The target was YigI, a medium/long-chain acyl-CoA thioesterase from Bacillales. The site combined helical, strand and loop residues, with an acidic region, a hydrophobic patch and several basic side chains.

Target sequence: MSCQKDPLLAEALTKFEESPFWNWLGLEAHRIEPGEVQLKLAIRPDFLNVVRSVHGGVYASILDTTMGFTVRSLAGYPVVTVNMNIHYLKATNQGNLWSKGRIISMGKSLATAEAYIYDDEENPLAHSTGTFKMVRNK

Starting minibinder, 63 residues: GEEEASYIRKTMAMLKYRFLYGDDNDYDENDPEVRAKLRAKMEEYFKAMGMPEAQAFIDEYFA

Here is the predicted structure of the unmutated complex.
Amino acid sequence: MSCQKDPLLAEALTKFEESPFWNWLGLEAHRIEPGEVQLKLAIRPDFLNVVRSVHGGVYASILDTTMGFTVRSLAGYPVVTVNMNIHYLKATNQGNLWSKGRIISMGKSLATAEAYIYDDEENPLAHSTGTFKMVRNK
Amino acid sequence: GEEEASYIRKTMAMLKYRFLYGDDNDYDENDPEVRAKLRAKMEEYFKAMGMPEAQAFIDEYFA
């Protein structure tokens, strides 16, 4: 983890790890670099939908958090989600979900990011793009 | 290696964004004085990190 010389990245990690939503999900930071974030989530029974596959809302939650954290890791500002587009590629019901986020485009006030979710065997399970707005002056 | 190069480039992108747009700034990245200050910030940062190999990436970026 390379946040020792970057106080804004260290602050971002702390803020995400203190979040009730992060903790309710059970997210773990796996690898954090400016503009690239990898997270892990252990699947638990609470995440399963009526057909016993991980609920699409869980995928959406991981993708949103991963992309938002990715933007913040580079910009140093909190962000809010403007929109997301998600493709659900493959169902799963056990093991871990691994996300990887990266920056597509950075503007002063708006950024575009993307993220994937993978299973333990590196099969892609979902993909998303999203637009995020930097929250400045507060 | 490739992982280190990737880290350096991403770190330079971070430093650029925060220099140009941090603290309510809106600097023009094509302004020669802005470019000189940004270069100095990048050089200072990687020197503090003990990463002399970053100098080649900085030189390339500002060429």
């Amino acid at each position: 983890m390379s946040c020792q010389k970057d106080p804004l990245l260290a602050e971002a990690l702390t803020k995400f790890e203190e979040s009730p939503f992060w903790n309710w999900l059970g997210l773990e930071a796996h690898r954090i670099e400016p503009g690239e974030v990898q997270l892990k989530l252990a699947i638990r029974p609470d995440f399963l939908n009526v057909v016993r596959s991980v609920h699409g809302g869980v995928y959406a939650s991981i993708l949103d958090t991963t992309m938002g954290f990715t933007v913040r890791s580079l910009a140093g500002y909190p962000v809010v989600t403007v929109n997301m587009n998600i493709h659900y590629l493959k169902a799963t019901n056990q093991g871990n979900l691994w996300s990887k986020g990266r920056i597509i485009s950075m503007g002063k006030s708006l950024a575009t990011a993307e993220a994937y979710i993978y299973d333990d065997e590196e099969n892609p399970l979902a993909h998303s793009t999203g637009t995020f707005k930097m929250v400045r002056n507060k | 290696g490739e992982e280190e190069a990737s880290y350096i480039r991403k770190t330079m992108a971070m430093l650029k964004y925060r220099f140009l747009y941090g603290d309510d700034n809106d600097y023009d990245e094509n302004d020669p004085e802005v470019r000189a200050k940004l270069r100095a910030k990048m050089e200072e940062y990687f020197k503090a990190m003990g990463m002399p190999e970053a100098q080649a990436f900085i030189d390339e970026y500002f060429a």

The starting binder engaged mainly through its first helix. Its Lys10 paired with target Glu33 and Glu36, while its Met14, Tyr17 and Arg18 gathered around target Leu74. Binder Tyr21 and the following loop reached target Tyr77, Lys108 and Arg136.

Each candidate carried one substitution and was compared with the parent sequence, meaning the best design at that point. All structures and effects on binding were computed rather than measured, and may be mistaken.

## Candidate 1: D23E

D23E, in the binder's loop, was expected to leave affinity essentially unchanged and was not retained. Both Asp23 and Glu23 hydrogen-bonded to target Tyr77 through the binder's backbone, which probably explained why a longer acidic side chain made little difference.

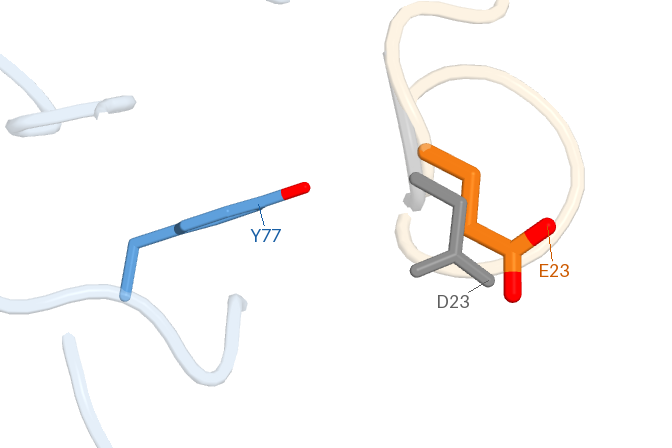
D23E beside target Tyr77, with the old side chain in gray, the new one in orange and the target in blue. These views use one predicted model apiece and draw its polar contacts as dashes; the discussion ignores those that don't recur across predictions.

## Candidate 2: R18L

A large reduction in affinity was expected from R18L in the first helix, so arginine was kept. Arg18 had formed a salt bridge with target Asp6, rested against Leu8 and donated hydrogen bonds to the backbone of Ser73 and Leu74. Leucine preserved only the Leu8 contact, and binder Met14 also lost its packing against target Leu74. The position appeared to depend on the charged guanidinium group, whose bonds a hydrocarbon side chain could not supply.

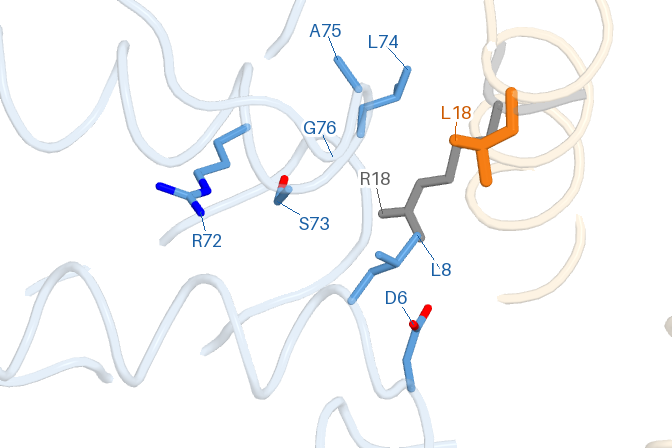
R18L among target residues including Asp6, Leu8, Ser73 and Leu74.

## Candidate 3: M14W

M14W, also in the first helix, was expected to enhance affinity, and this candidate became the parent sequence. Tryptophan kept methionine's packing against target Asp6, Pro34 and Leu74, reached Met1 and added a hydrogen bond to Asp6. The indole ring plausibly suited this partly polar surface by combining a broad nonpolar face with an NH donor.

Elsewhere, binder Arg18 gained packing and a backbone-directed hydrogen bond at target Ala75, and the backbone of binder Asp24 bonded to target Tyr77. These gains apparently outweighed the loss of binder Tyr7's contacts and of the salt bridge from binder Lys10 to target Glu33.

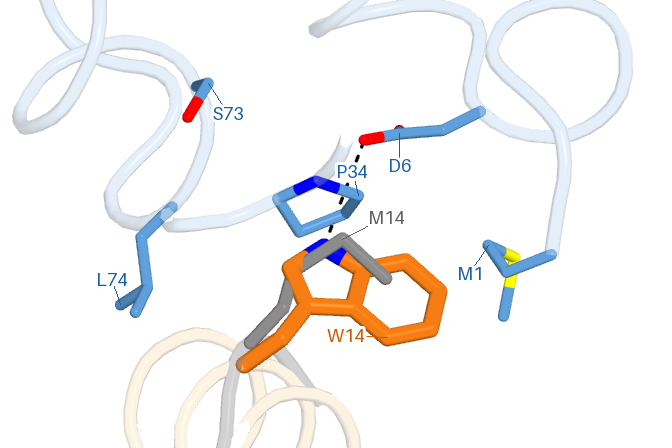
M14W with target Met1, Asp6, Pro34, Ser73 and Leu74.

## Candidate 4: W14Y

Exchanging the new tryptophan through W14Y was expected to reduce affinity sharply, and Trp14 stayed. Tyrosine still lay against target Pro34 and Leu74 and now touched Leu8, but it gave up Met1 and Asp6. Binder Arg18 also lost its bonds to target Asp6 and Ser73, although some contacts formed elsewhere. Aromatic character alone therefore seemed insufficient: both methionine and tryptophan had packed against Asp6 and left the neighboring salt bridge intact.

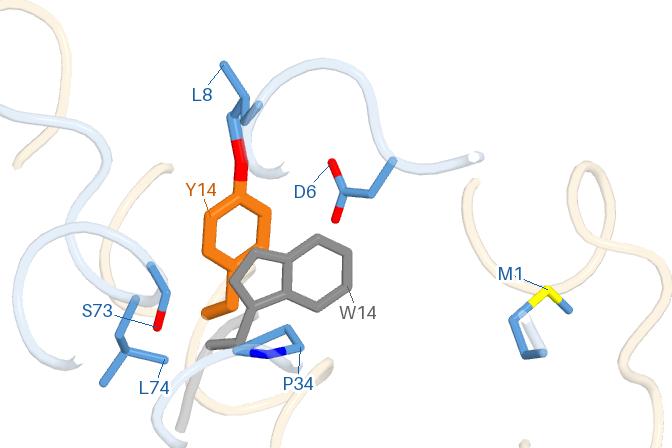
W14Y near target Met1, Asp6, Leu8, Pro34 and Leu74.

## Candidate 5: Y21E

Y21E, near the end of the first helix, was expected to reduce affinity greatly and was discarded. Tyr21 had laid its side chain against target Lys108 while its backbone bonded to Tyr77 and Arg136. Glutamate could in principle pair with lysine, yet no reliable bound arrangement was predicted, suggesting that opposite charge did not replace the ring's packing.

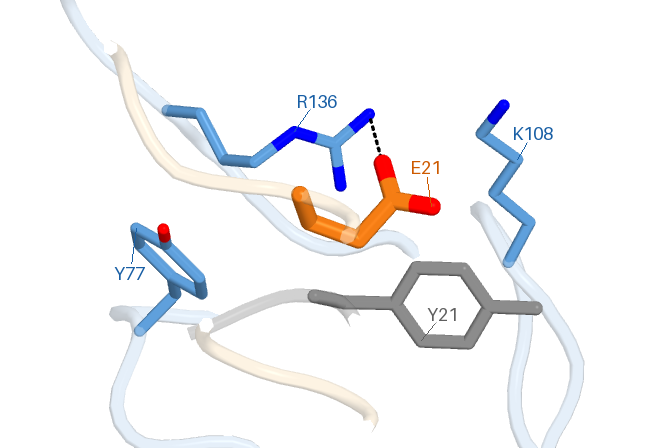
Y21E with target Tyr77, Lys108 and Arg136.

## Candidate 6: N25D

The loop substitution N25D was expected to weaken affinity severely and was not kept. In the parent sequence, the backbone of Asn25 hydrogen-bonded to target Arg136. With aspartate, the binder could not be placed with confidence. A backbone contact did not readily explain this, although another negative charge among binder Asp23, Asp24 and Asp26 may have disturbed the loop.

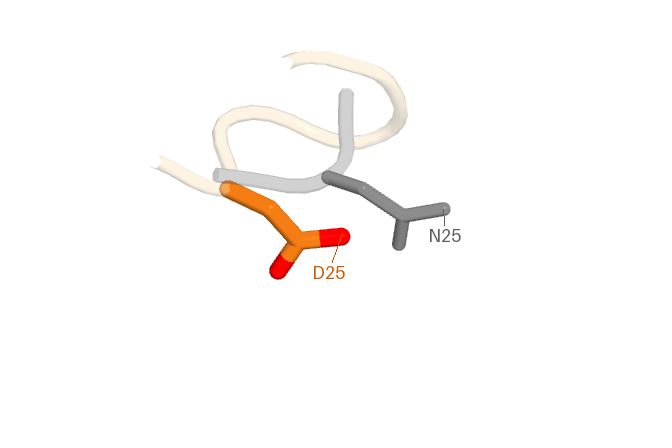
N25D, with no target residue close enough to be drawn.

## Candidate 7: D26G

Affinity was expected to fall steeply with D26G, so the loop kept its aspartate. Asp26 had both packed against target Lys108 and formed a salt bridge with it, whereas the glycine candidate gave no dependable complex. Removing the carboxylate eliminated that pairing, and glycine's flexibility may also have made the loop harder to hold in shape.

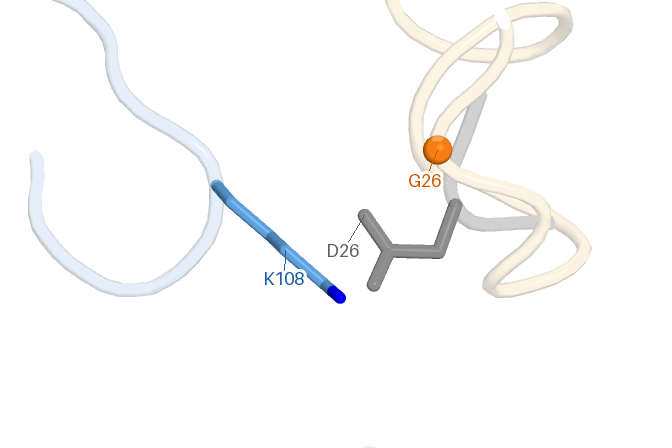
D26G beside target Lys108.

## Candidate 8: Y21H

Y21H carried a large expected reduction in affinity and was set aside. Whereas Tyr21 had sat against target Lys108, histidine left the binder's position on the target uncertain. Its smaller, more polar ring was possibly a poor partner for the hydrocarbon portion of the lysine side chain.

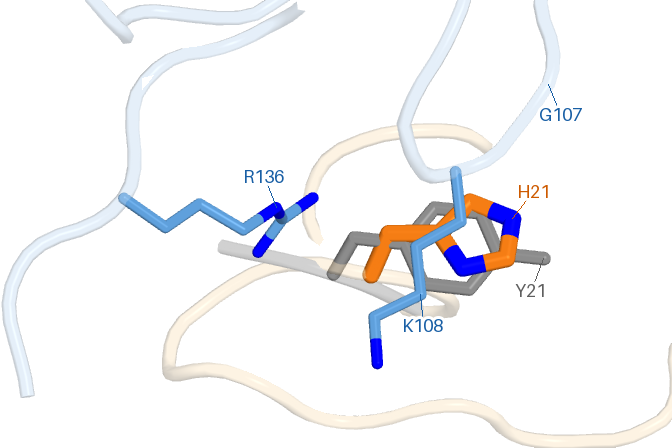
Y21H near target Gly107, Lys108 and Arg136.

## Candidate 9: Y17A

Y17A, in the first helix, was expected to reduce affinity substantially and was rejected. Tyr17 had contacted target Leu74, Ala75, Tyr77, Met106, Lys108 and Met134, and had hydrogen-bonded to the Lys108 backbone. No credible binding mode emerged with alanine. A methyl group presumably left this largely hydrophobic patch uncovered, consistent with Tyr17 serving as a central anchor.

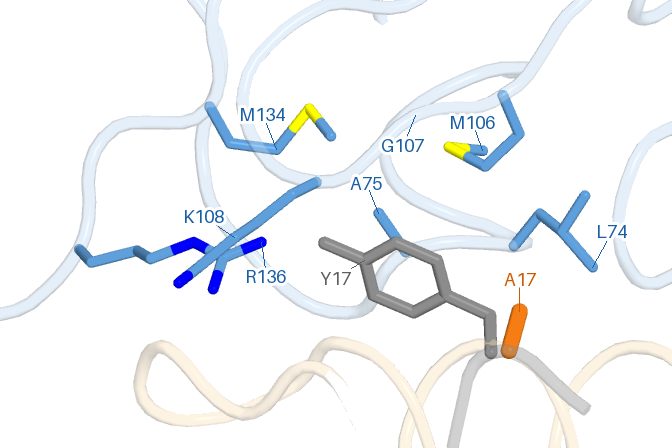
Y17A among target residues including Leu74, Ala75, Met106, Lys108 and Met134.

## Candidate 10: Y21Q

With Y21Q, much lower affinity was expected, and the parent sequence stood. The binder was no longer reliably positioned, so no counterpart to Tyr21's packing on target Lys108 could be identified. Because neutral glutamine fared poorly as glutamate had, loss of the tyrosine ring seemed a likelier cause than charge.

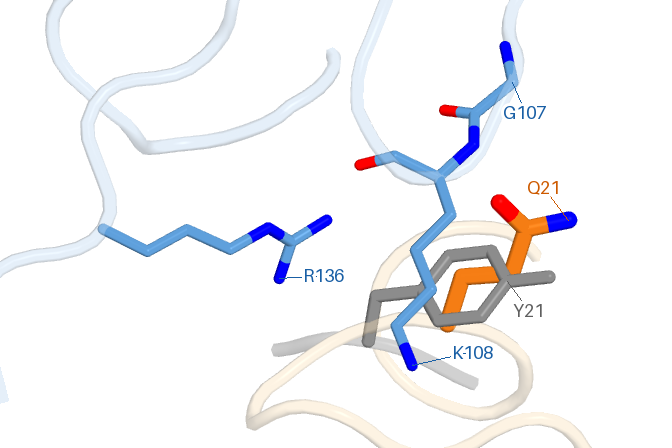
Y21Q with target Gly107, Lys108 and Arg136.

## Candidate 11: D24T

D24T, in the loop, was expected to reduce affinity strongly and was not carried forward. Asp24 had made side-chain and backbone hydrogen bonds across target Tyr77, Asn137 and Lys138, and had packed against Asn137 and Lys138. Threonine held no persistent target contact, and a new backbone bond from binder Asp23 to target Tyr77 did not compensate. The neutral, branched side chain probably could not reproduce the carboxylate's bonding geometry.

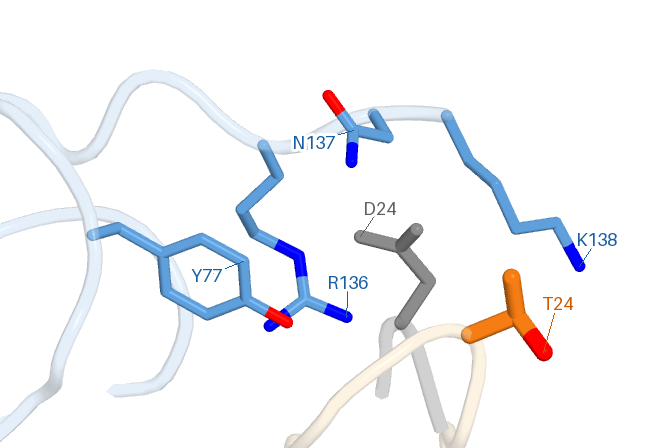
D24T with target Tyr77, Arg136, Asn137 and Lys138.

## Candidate 12: Y7I

No appreciable change in affinity was expected from Y7I in the first helix, and it was not adopted. Tyr7 had lacked a stable target contact since M14W, and isoleucine made none either. A hydrogen bond from binder Asp24 to target Tyr77 disappeared at little apparent cost.

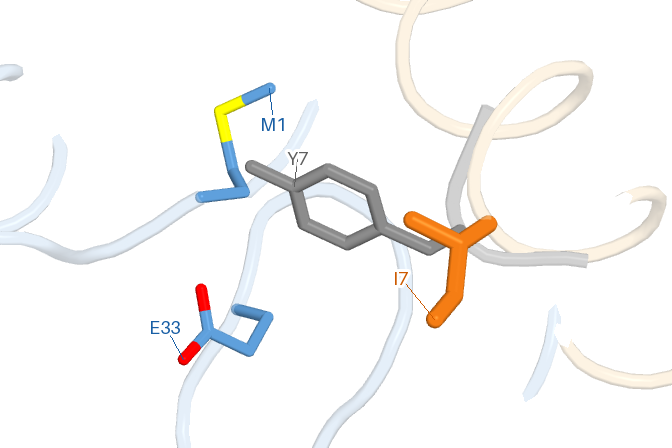
Y7I with target Met1 and Glu33.

## Candidate 13: K10R

K10R, in the first helix, was expected to enhance affinity and joined M14W in the parent sequence. Lys10 had retained only its salt bridge to target Glu36. Arginine paired with Glu33 instead and packed against Gly35 and Glu36. Its longer reach and flat guanidinium group probably fitted this acidic region better, enough to offset the nearby positive charge of target Arg31.

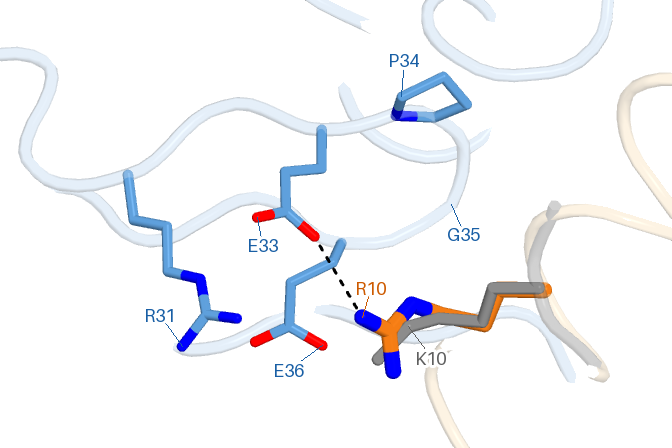
K10R with target Arg31, Glu33, Pro34, Gly35 and Glu36.

## Candidate 14: Y21M

Y21M was expected to lower affinity greatly, so Tyr21 remained. Methionine preserved the packing on target Lys108 and the backbone bond to Arg136, but not the backbone bond to Tyr77. Binder Trp14, Arg18 and Asp24 also lost hydrogen bonds to target Asp6, Ser73 and Tyr77, respectively, despite new contacts elsewhere with Arg136 and Tyr77. A flexible nonpolar chain thus seemed sufficient to maintain a modelled complex, but not the alignment that tyrosine supported.

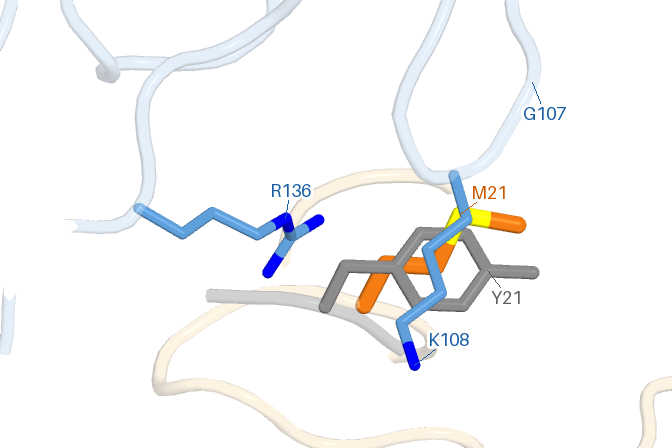
Y21M beside target Gly107, Lys108 and Arg136.

## Candidate 15: R10Q

Reduced affinity was expected for R10Q, and Arg10 was kept. Glutamine hydrogen-bonded to the backbone of target Pro34, but lost the salt bridge to Glu33 and the packing on Gly35 and Glu36. A neutral hydrogen bond apparently offered less here than arginine's combination of charge and surface contact.

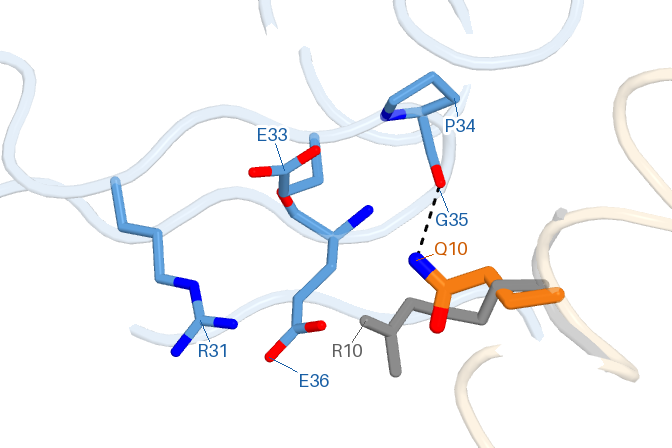
R10Q near target Arg31, Glu33, Pro34, Gly35 and Glu36.

## Candidate 16: E3N

Affinity was expected to stay about the same with E3N, near the start of the first helix, and the parent sequence was unchanged. Glu3 had only grazed target Arg31, and asparagine made no lasting contact, suggesting a peripheral position. Binder Arg10 lost its packing on target Gly35, and binder Asp24 a hydrogen bond to target Tyr77, without evident penalty.

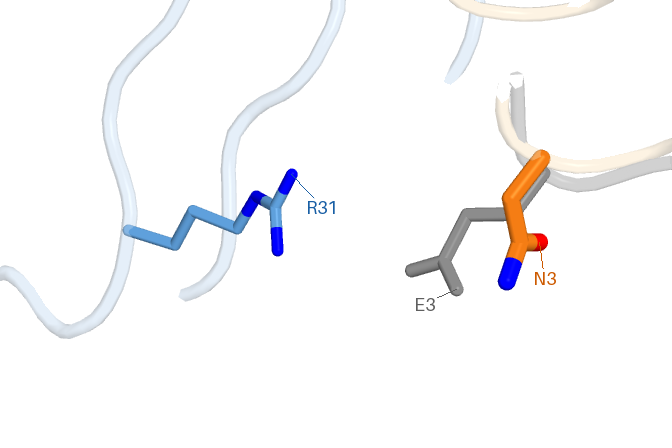
E3N beside target Arg31.

## Resulting design and target preferences

The best design carried M14W and K10R. It was expected to have much higher affinity than the starting binder, and its interface was predicted with confidence.

Final sequence: GEEEASYIRRTMAWLKYRFLYGDDNDYDENDPEVRAKLRAKMEEYFKAMGMPEAQAFIDEYFA

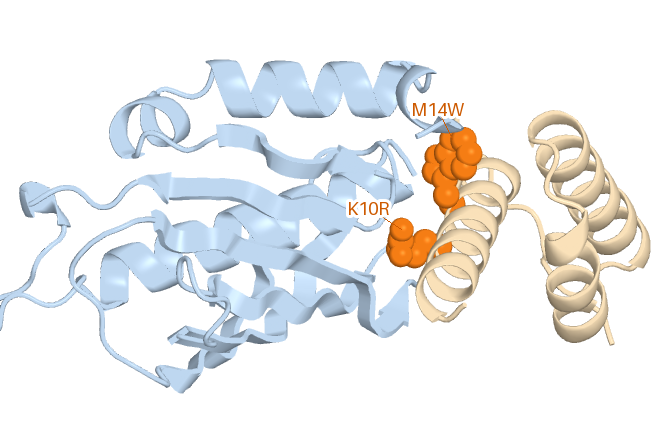
The final complex, with the target in pale blue, the binder in pale orange and the K10R and M14W side chains as orange spheres.

The predictions favored an interface carried by one face of the binder's first helix. Arginine was preferred at position 10, opposite target Glu33 and Glu36, and tryptophan at 14, where it covered target Pro34 and Leu74 and bonded to Asp6. Position 17 called for a large side chain, here tyrosine, on the hydrophobic patch. Arginine at 18 linked target Asp6 with the backbone from Ser73 to Ala75, and tyrosine at 21, against target Lys108, outperformed every replacement tried.

In the binder's loop, the predictions favored Asp24 for hydrogen bonding around target Tyr77 and Asn137, neutral Asn25, and Asp26 for pairing with target Lys108. Binder positions 3, 7 and 23 each tolerated the one substitution tested. The changes predicted to be worth avoiding were removal of charge at 10, 18, 24 or 26, added negative charge at 25, tyrosine at 14, and loss of the tyrosine at 17 or 21.